Designing a nanobody against a Marivirga lumbricoides DUF4240 protein

The target was a DUF4240 domain-containing protein from Marivirga lumbricoides.

Target sequence: MEDLKERIFKVIEKQVEMKEFENWLYSNVQLSERMDEELILQLYIFNYNQQGVGYEFKTLFLSFFEEREFTDWKIITNLETLSEGCKEPETILADFCDLGYENYPYLTSIGYNKYELEDYAYFNRSREQMINEIQEEASRLLAEIKDWLRTHPGEDLSKFESRTKKIDMIPNNFPENVIKTESTSNKWWEFWK

Starting nanobody, numbered sequentially: DVQLVESGGGLVQPGGSLRLSCAASGRTISNYNVGWFRQAPGKAREFVVAIGWYGDTQDAVSLEGRFTISRDNAKNTVYLQINSLRPEDTAVYYCASGRSSLYGSLRSEDTYDYWGQGTLVTVSS

Modelled complex:
């Protein structure tokens, strides 16, 4: 079940192609014997050829998991992406800003690099220098989380507290923090749209 | 780019020992999952042993502890020590590396995104 959860999350985040997942699923005899479980049944009867398949898959299958499970997974995988020198980190950084505002305050500092990337000429640094700094910050934060998980296995990442000093915002150089998205749904998975 | 290069395979006698190496580049292996898999002729590739991204190790119970993983962070290299070699250990041995798998199993091939080309171990009877 945990391997299936991870694979579903990878499909949702496009780390595994939908067609590759479908082919893997249909060739998996062990899963096909577990269709009395609702999640497994829904995976096999899902229409993989429908329009908007990515959105429909995400909406349906996230409903089978706790919000923290997907959020924690996404934090880890996105920090690793940044630590590898992501050339286009803006979406990840924006997500980290949102999470930092809510329940993951340790993501605020790295998330605010988004604004420096948008105005790199003002900061007299190249985009490549900024990417390297983001990479280093992500690597440090991920290392702290690794150490914490070693002694707190299975704990909710909202309980992690970074020892790294929060980077102060440069107030005159960043937009005021305005919440640009609101959820009108009581379903947590739509937050990740 | 990430590359994994296995070495140390060869022909060995039953009861012997062998140490395989996996040299990595483009990825600091102490920060990633690293696993060893093997594929015998005519069989599916199977899990042997792994060390996780935060330091935990797992091995295949069926191999009775004969396979031990270790790493040398200074050389960015992972080792597979194979003891008490048997003819059924004849296989191509693959090193694999993967990003953190918060929910995935170290035993699953899906955990690993980069694979070496493999090194052949032949145990003569």
């Amino acid at each position: 079940m945990e391997d299936l959860k991870e694979r579903i999350f990878k499909v949702i985040e496009k780390q595994v192609e939908m067609k590759e997942f479908e082919n893997w699923l249909y060739s998996n005899v062990q899963l096909s014997e577990r269709m009395d479980e609702e999640l497994i049944l829904q995976l096999y009867i899902f229409n993989y050829n429908q329009q908007g398949v990515g959105y429909e898959f995400k909406t349906l299958f996230l409903s089978f998991f706790e919000e923290r499970e997907f959020t924690d997974w996404k934090i880890i995988t996105n920090l690793e992406t940044l630590s590898e020198g992501c050339k286009e980190p803006e979406t990840i950084l924006a997500d980290f800003c949102d999470l930092g505002y809510e329940n993951y305050p340790y993501l605020t500092s790295i998330g605010y690099n988004k604004y420096e990337l948008e105005d790199y000429a003002y900061f007299n640094r190249s985009r490549e220098q900024m990417i390297n700094e983001i990479q280093e910050e992500a690597s440090r934060l991920l290392a702290e989380i690794k150490d914490w998980l070693r002694t707190h296995p299975g704990e909710d990442l909202s309980k992690f507290e970074s020892r790294t000093k929060k980077i102060d915002m440069i107030p005159n150089n960043f937009p005021e923090n305005v919440i640009k998205t609101e959820s009108t749904s009581n379903k947590w998975w739509e937050f990740w749209k | 780019d990430v590359q994994l290069v296995e070495s140390g395979g060869g022909l060995v006698q039953p009861g012997g020992s062998l140490r395989l190496s996996c040299a990595a580049s483009g990825r600091t292996i102490s920060n990633y999952n690293v696993g060893w898999f093997r594929q015998a002729p005519g069989k599916a590739r199977e899990f042997v042993v792994a060390i996780g991204w935060y330091g935990d190790t797992q091995d295949a119970v069926s191999l009775e502890g004969r396979f031990t993983i270790s790493r040398d962070n200074a050389k960015n290299t992972v080792y597979l020590q194979i003891n008490s070699l048997r003819p059924e250990d004849t296989a191509v041995y693959y090193c694999a590396s993967g990003r953190s798998s918060l929910y995935g199993s170290l035993r699953s091939e899906d955990t690993y995104d980069y694979w070496g080309q493999g090194t052949l171990v032949t145990v003569s009877s």

All structures and binding effects described here were predicted by computation, not measured.

The first candidate combined Y32Q in CDR1 with G104Y and S105L in CDR3. Tyr32 had hydrogen-bonded to target Glu84, while the backbones of Gly104 and Ser105 bonded to target Glu6 and Asp3. The set was predicted to reduce affinity sharply. No reliable binding pose emerged, possibly because bulky side chains crowded a closely approaching backbone.

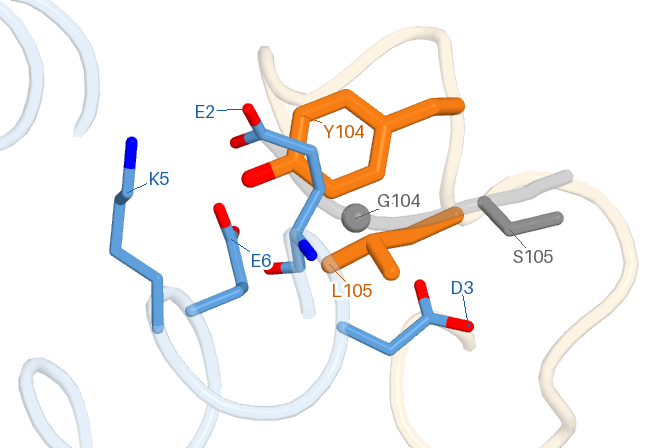
G104Y and S105L are overlaid on the starting pose near target Asp3 and Glu6, with old side chains gray, new ones orange and target residues blue. Dashes in these pictures mark polar contacts in a single prediction; the text goes by what most predictions agree on, which may be fewer bonds.

The next candidate carried G104H, S108Y and D110Y in CDR3. Gly104 had bonded to target Glu6, Ser108 grazed target Asp3, and Asp110 formed a salt bridge with target Arg7. These substitutions were expected to weaken binding greatly. The complex could not be modelled confidently; added bulk and the lost charge pair were plausible causes.

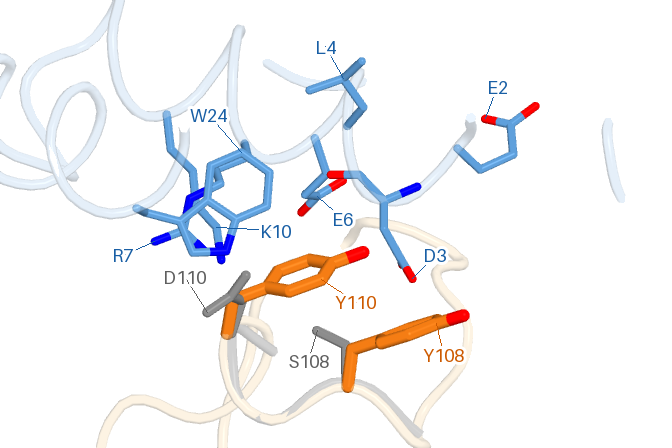
D110Y and S108Y are overlaid on the starting pose near target Asp3, Arg7 and Trp24.

R27K altered a CDR1 salt bridge to target Glu84, while S101M and S108T replaced CDR3 serines that brushed target Glu6 and Asp3. This candidate's predicted binding ranked far below that of the current lead, still the starting nanobody. Its placement was uncertain, and the contacts did not explain why such modest changes cost so much.

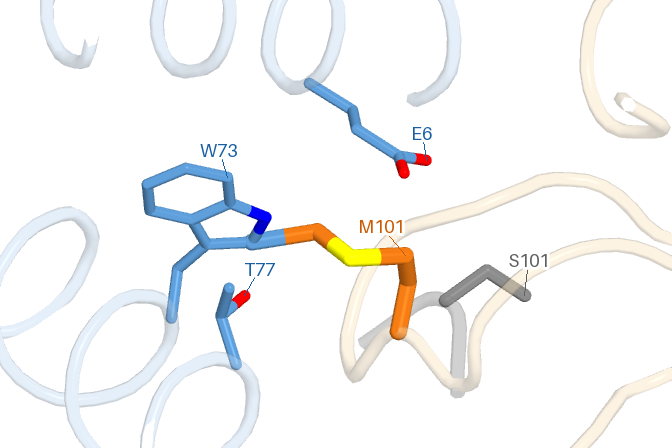
S101M is shown with target Glu6, Trp73 and Thr77.

Y32H, S101Y and D110R replaced the binder residues facing target Glu84, Glu6 and Arg7, respectively. The computed verdict was a large loss. His32 bonded to target Glu80, and Tyr101 packed against target Glu6, Lys10 and Thr77. Arg110 reached target Glu20 and Trp24 but sat beside the positive Arg7. That repulsion, along with binder Arg99 losing its salt bridge to target Glu80, may have outweighed the additions.

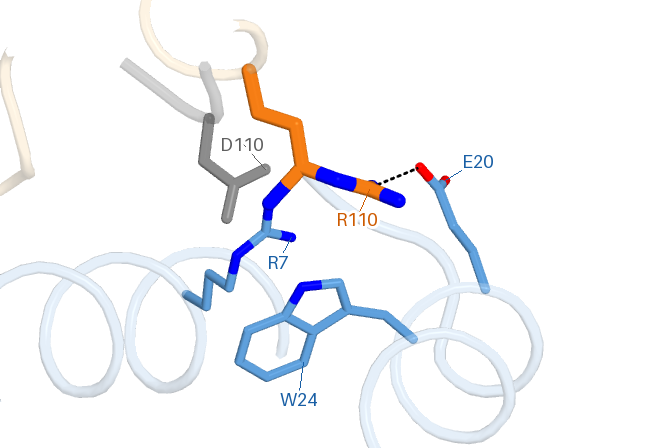
D110R is shown with target Arg7, Glu20 and Trp24.

Y32L, G104R and D110L changed the binder's polar partners for target Glu84, Glu6 and Arg7. Predicted affinity fell steeply, and no dependable pose was found. Leucine side chains can supply neither hydrogen bonds nor charge, and arginine may have been too large for the glycine's place.

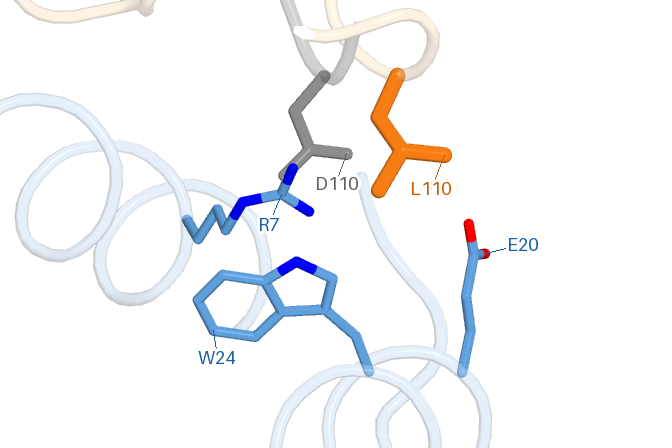
D110L is shown with target Arg7, Glu20 and Trp24.

Another candidate joined N31W, W53E and G104N. Asn31 had hydrogen-bonded to target Lys146, Trp53 in CDR2 lay against target Ile76, Lys146 and Leu149, and Gly104 bonded to target Glu6. The combination was predicted to be strongly affinity-reducing, and it gave no trustworthy complex. Putting a charge in place of tryptophan probably sacrificed hydrophobic packing, although the other substitutions could also have contributed.

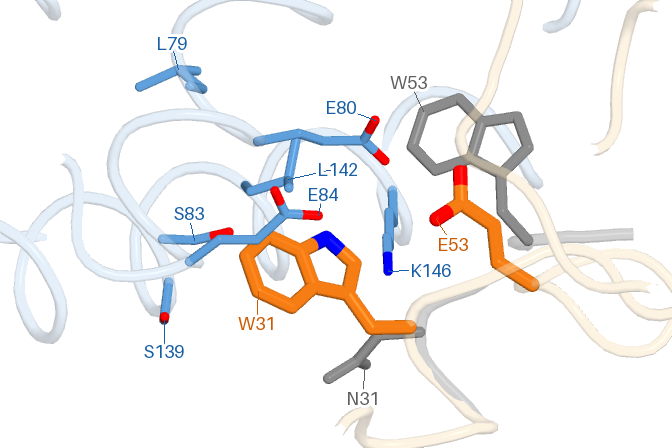
N31W and W53E are overlaid on the starting pose near target Glu80, Leu142 and Lys146.

D56N and Q58E changed CDR2 residues without steady target contacts, while S100A removed a CDR3 hydroxyl that bonded to target Glu80. Together they were expected to improve binding, and this candidate became the current lead. Ala100 kept the backbone bond to Glu80, and positions 56 and 58 still made no lasting contact. Binder Leu102 gained packing with target Ile76, and binder Asp110 a bond to target Trp24, suggesting that CDR3 had settled more favorably.

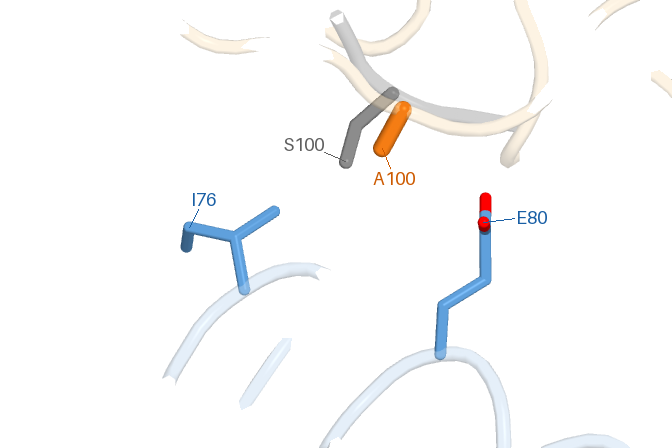
S100A is shown with target Ile76 and Glu80.

W53F, S105I and S108F followed. Trp53 had covered target Ile76, Leu142, Lys146 and Leu149, while both serines lay at target Asp3. The modelled binder ranked far below the current lead and lacked a credible pose. Phenylalanine may have underfilled the tryptophan's site, or the larger hydrophobic residues may have suited the acidic Asp3 poorly.

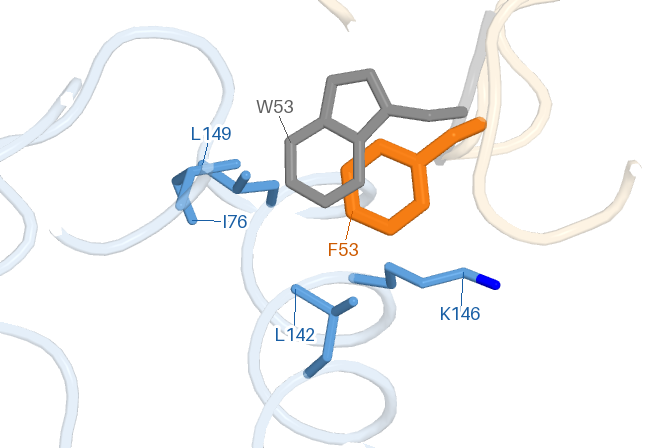
W53F is overlaid on the lead's pose with target Ile76, Leu142, Lys146 and Leu149.

The next candidate combined N31F and Y32H with G55D in CDR2. Asn31 had bonded to target Lys146, Tyr32 touched target Glu80 and Glu84, and Gly55 had no stable partner. The predicted result was a gain, and all three were carried forward. Phe31 packed against target Ser139, Leu142, Ala143 and Lys146, His32 bonded to target Glu80, and Asp55 formed salt bridges with target Lys146 and Arg150. Since Y32H had also appeared in a much poorer candidate, the new packing and charge pairing were the likelier benefits.

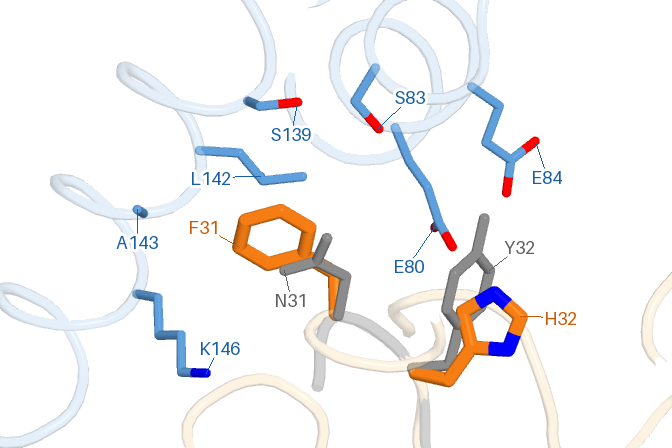
N31F and Y32H are shown with target Glu80, Glu84, Leu142 and Lys146.

W53D, R99F and S108H replaced the hydrophobic Trp53, the serine near target Asp3, and Arg99 in CDR3. That arginine had hydrogen-bonded to target Thr77 and Thr81 and paired with target Glu80 and Glu84. Computed affinity dropped severely, with no well-defined pose. Aspartate probably could not reproduce the tryptophan's packing, nor phenylalanine the arginine's polar network.

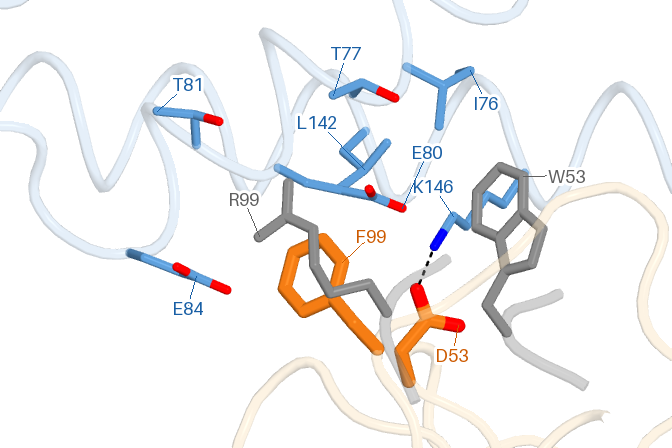
R99F and W53D are shown with target Ile76, Thr77, Glu80 and Glu84.

R27K, F31Y and S101L altered the salt bridge to target Glu84, the ring beside target Ala143, and a serine now hydrogen-bonded to target Glu6. The set was predicted to lower affinity. Lys27 preserved the salt bridge, and Tyr31 bonded to the backbone of target Ser139 but lost Ala143. Leu101 only packed against Glu6, which also lost contacts with binder Tyr103 and Gly104. The leucine may have disturbed that stretch of CDR3.

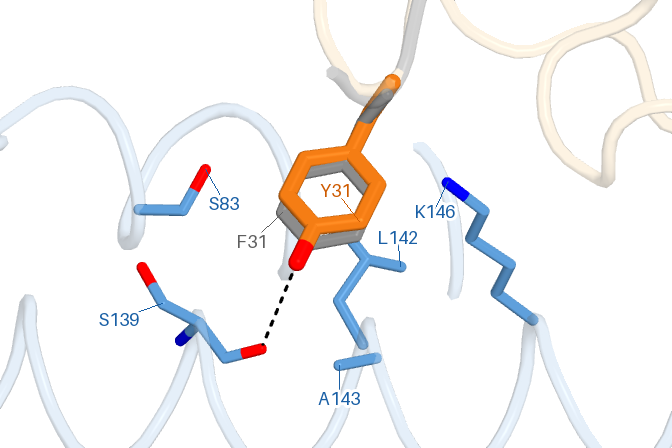
F31Y is shown with target Ser139, Leu142, Ala143 and Lys146.

F31N and H32Y restored the original residues in place of those touching target Leu142 and Glu80, while A100G trimmed another partner of Glu80. This candidate was expected to bind more weakly. Tyr32 regained target Glu84 and Gly100 kept its backbone bond, but Asn31 only skimmed the target. Binder Leu102 and Tyr103 each lost a contact. Reduced aromatic packing and a more flexible CDR3 were both reasonable explanations.

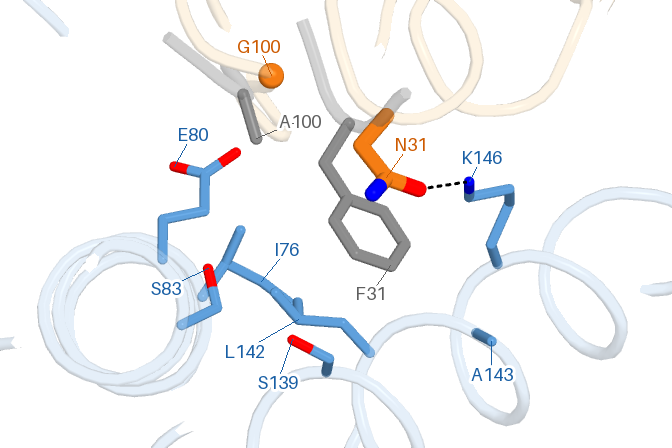
F31N and A100G are shown with target Glu80, Leu142 and Lys146.

S30E, Y54L and E109P changed one residue in each CDR. The Ser30 backbone had bonded to target Lys146, Tyr54 rested on target Lys146, Leu149 and Arg150, and Glu109 made no steady contact. The candidate ranked higher in predicted binding and became the current lead. Glu30 hardly reached Lys146, and Pro109 stayed off the target. Leu54 retained the packing and added a backbone bond to Arg150, while binder Trp53 gained one to Lys146. The smaller leucine may have let CDR2 sit closer.

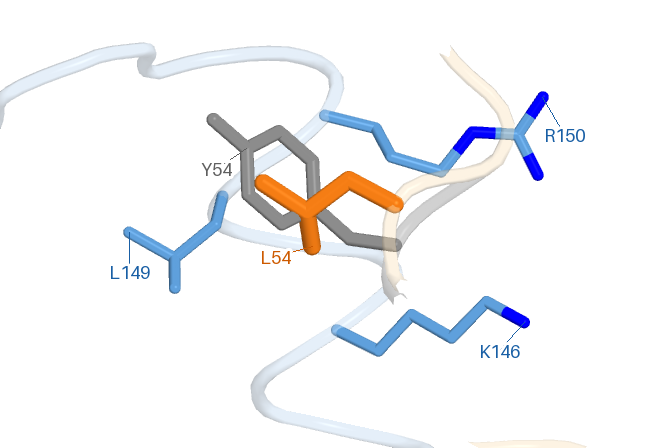
Y54L is shown with target Lys146, Leu149 and Arg150.

L54F, D110N and T111A then replaced that leucine, the aspartate bonded to target Trp24, and a CDR3 threonine with no regular contact. The computed outcome was a loss. Phe54 no longer engaged target Arg150, and Asn110 scarcely touched target Arg7 and Trp24. Target Lys146 lost its bonds to binder Trp53 and Asp55 and lay near the like-charged binder Arg71. As with tyrosine, a ring at position 54 may have held CDR2 away.

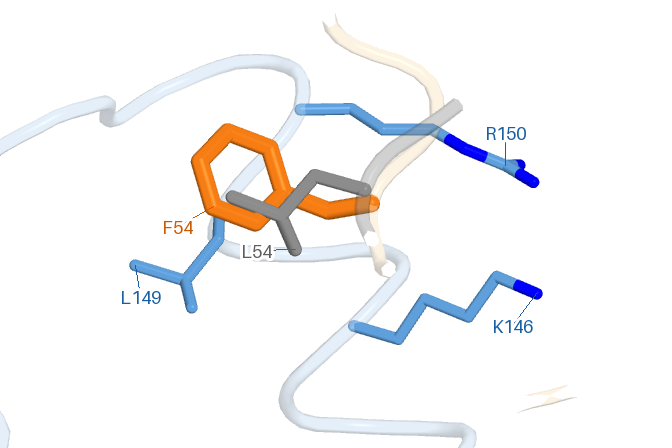
L54F is shown with target Lys146, Leu149 and Arg150.

E30Y, D55Q and R99H changed a glancing contact with target Lys146, the salt bridges to target Lys146 and Arg150, and the network around target Thr77 and Glu84. Predicted affinity declined, so the current lead was retained. Tyr30 packed against Lys146 and bonded to it through the backbone, but Gln55 held only Arg150. His99 hydrogen-bonded to target Glu80 and Glu84 without reaching either threonine. Neutral hydrogen bonds apparently compensated poorly for the lost salt bridges.

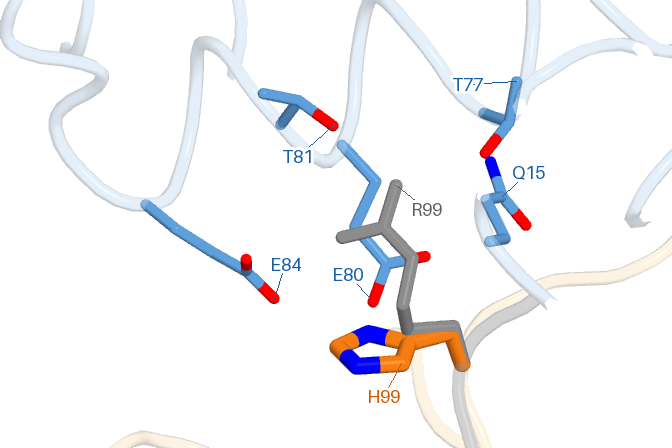
R99H is shown with target Thr77, Glu80, Thr81 and Glu84.

The best design carried S30E, N31F, Y32H, Y54L, G55D, D56N, Q58E, S100A and E109P. It had a confidently modelled interface and ranked far above the starting nanobody in predicted binding.

Final sequence: DVQLVESGGGLVQPGGSLRLSCAASGRTIEFHNVGWFRQAPGKAREFVVAIGWLDNTEDAVSLEGRFTISRDNAKNTVYLQINSLRPEDTAVYYCASGRASLYGSLRSPDTYDYWGQGTLVTVSS

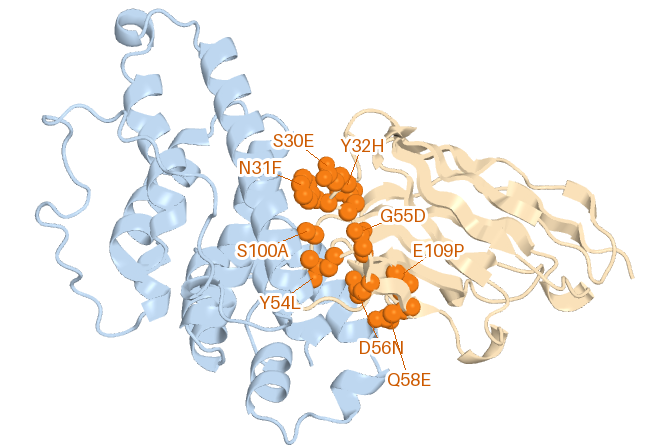
The final complex is shown with the target pale blue, the binder pale orange and the substituted side chains as orange spheres.

The predictions favored hydrophobic packing bordered by complementary charges on this largely helical site. Binder Phe31, Trp53 and Leu54 covered the target's Leu142 to Arg150 stretch, with the acidic Asp55 meeting its Lys146 and Arg150. The target's Glu80 and Glu84 region suited positive side chains at binder positions 27 and 99, especially the long, multiply bonded Arg99. Binder Leu102 and Tyr103, never varied, packed around target Trp73, while binder Asp110 bonded to target Trp24.

The predictions also favored keeping binder Ala100, Ser101, Gly104, Ser105 and Ser108 small. They disfavored enlarging those residues, replacing Trp53, placing a ring at position 54, or removing the charges at 55, 99 and 110. Because substitutions always came in groups, each of these preferences remained an inference.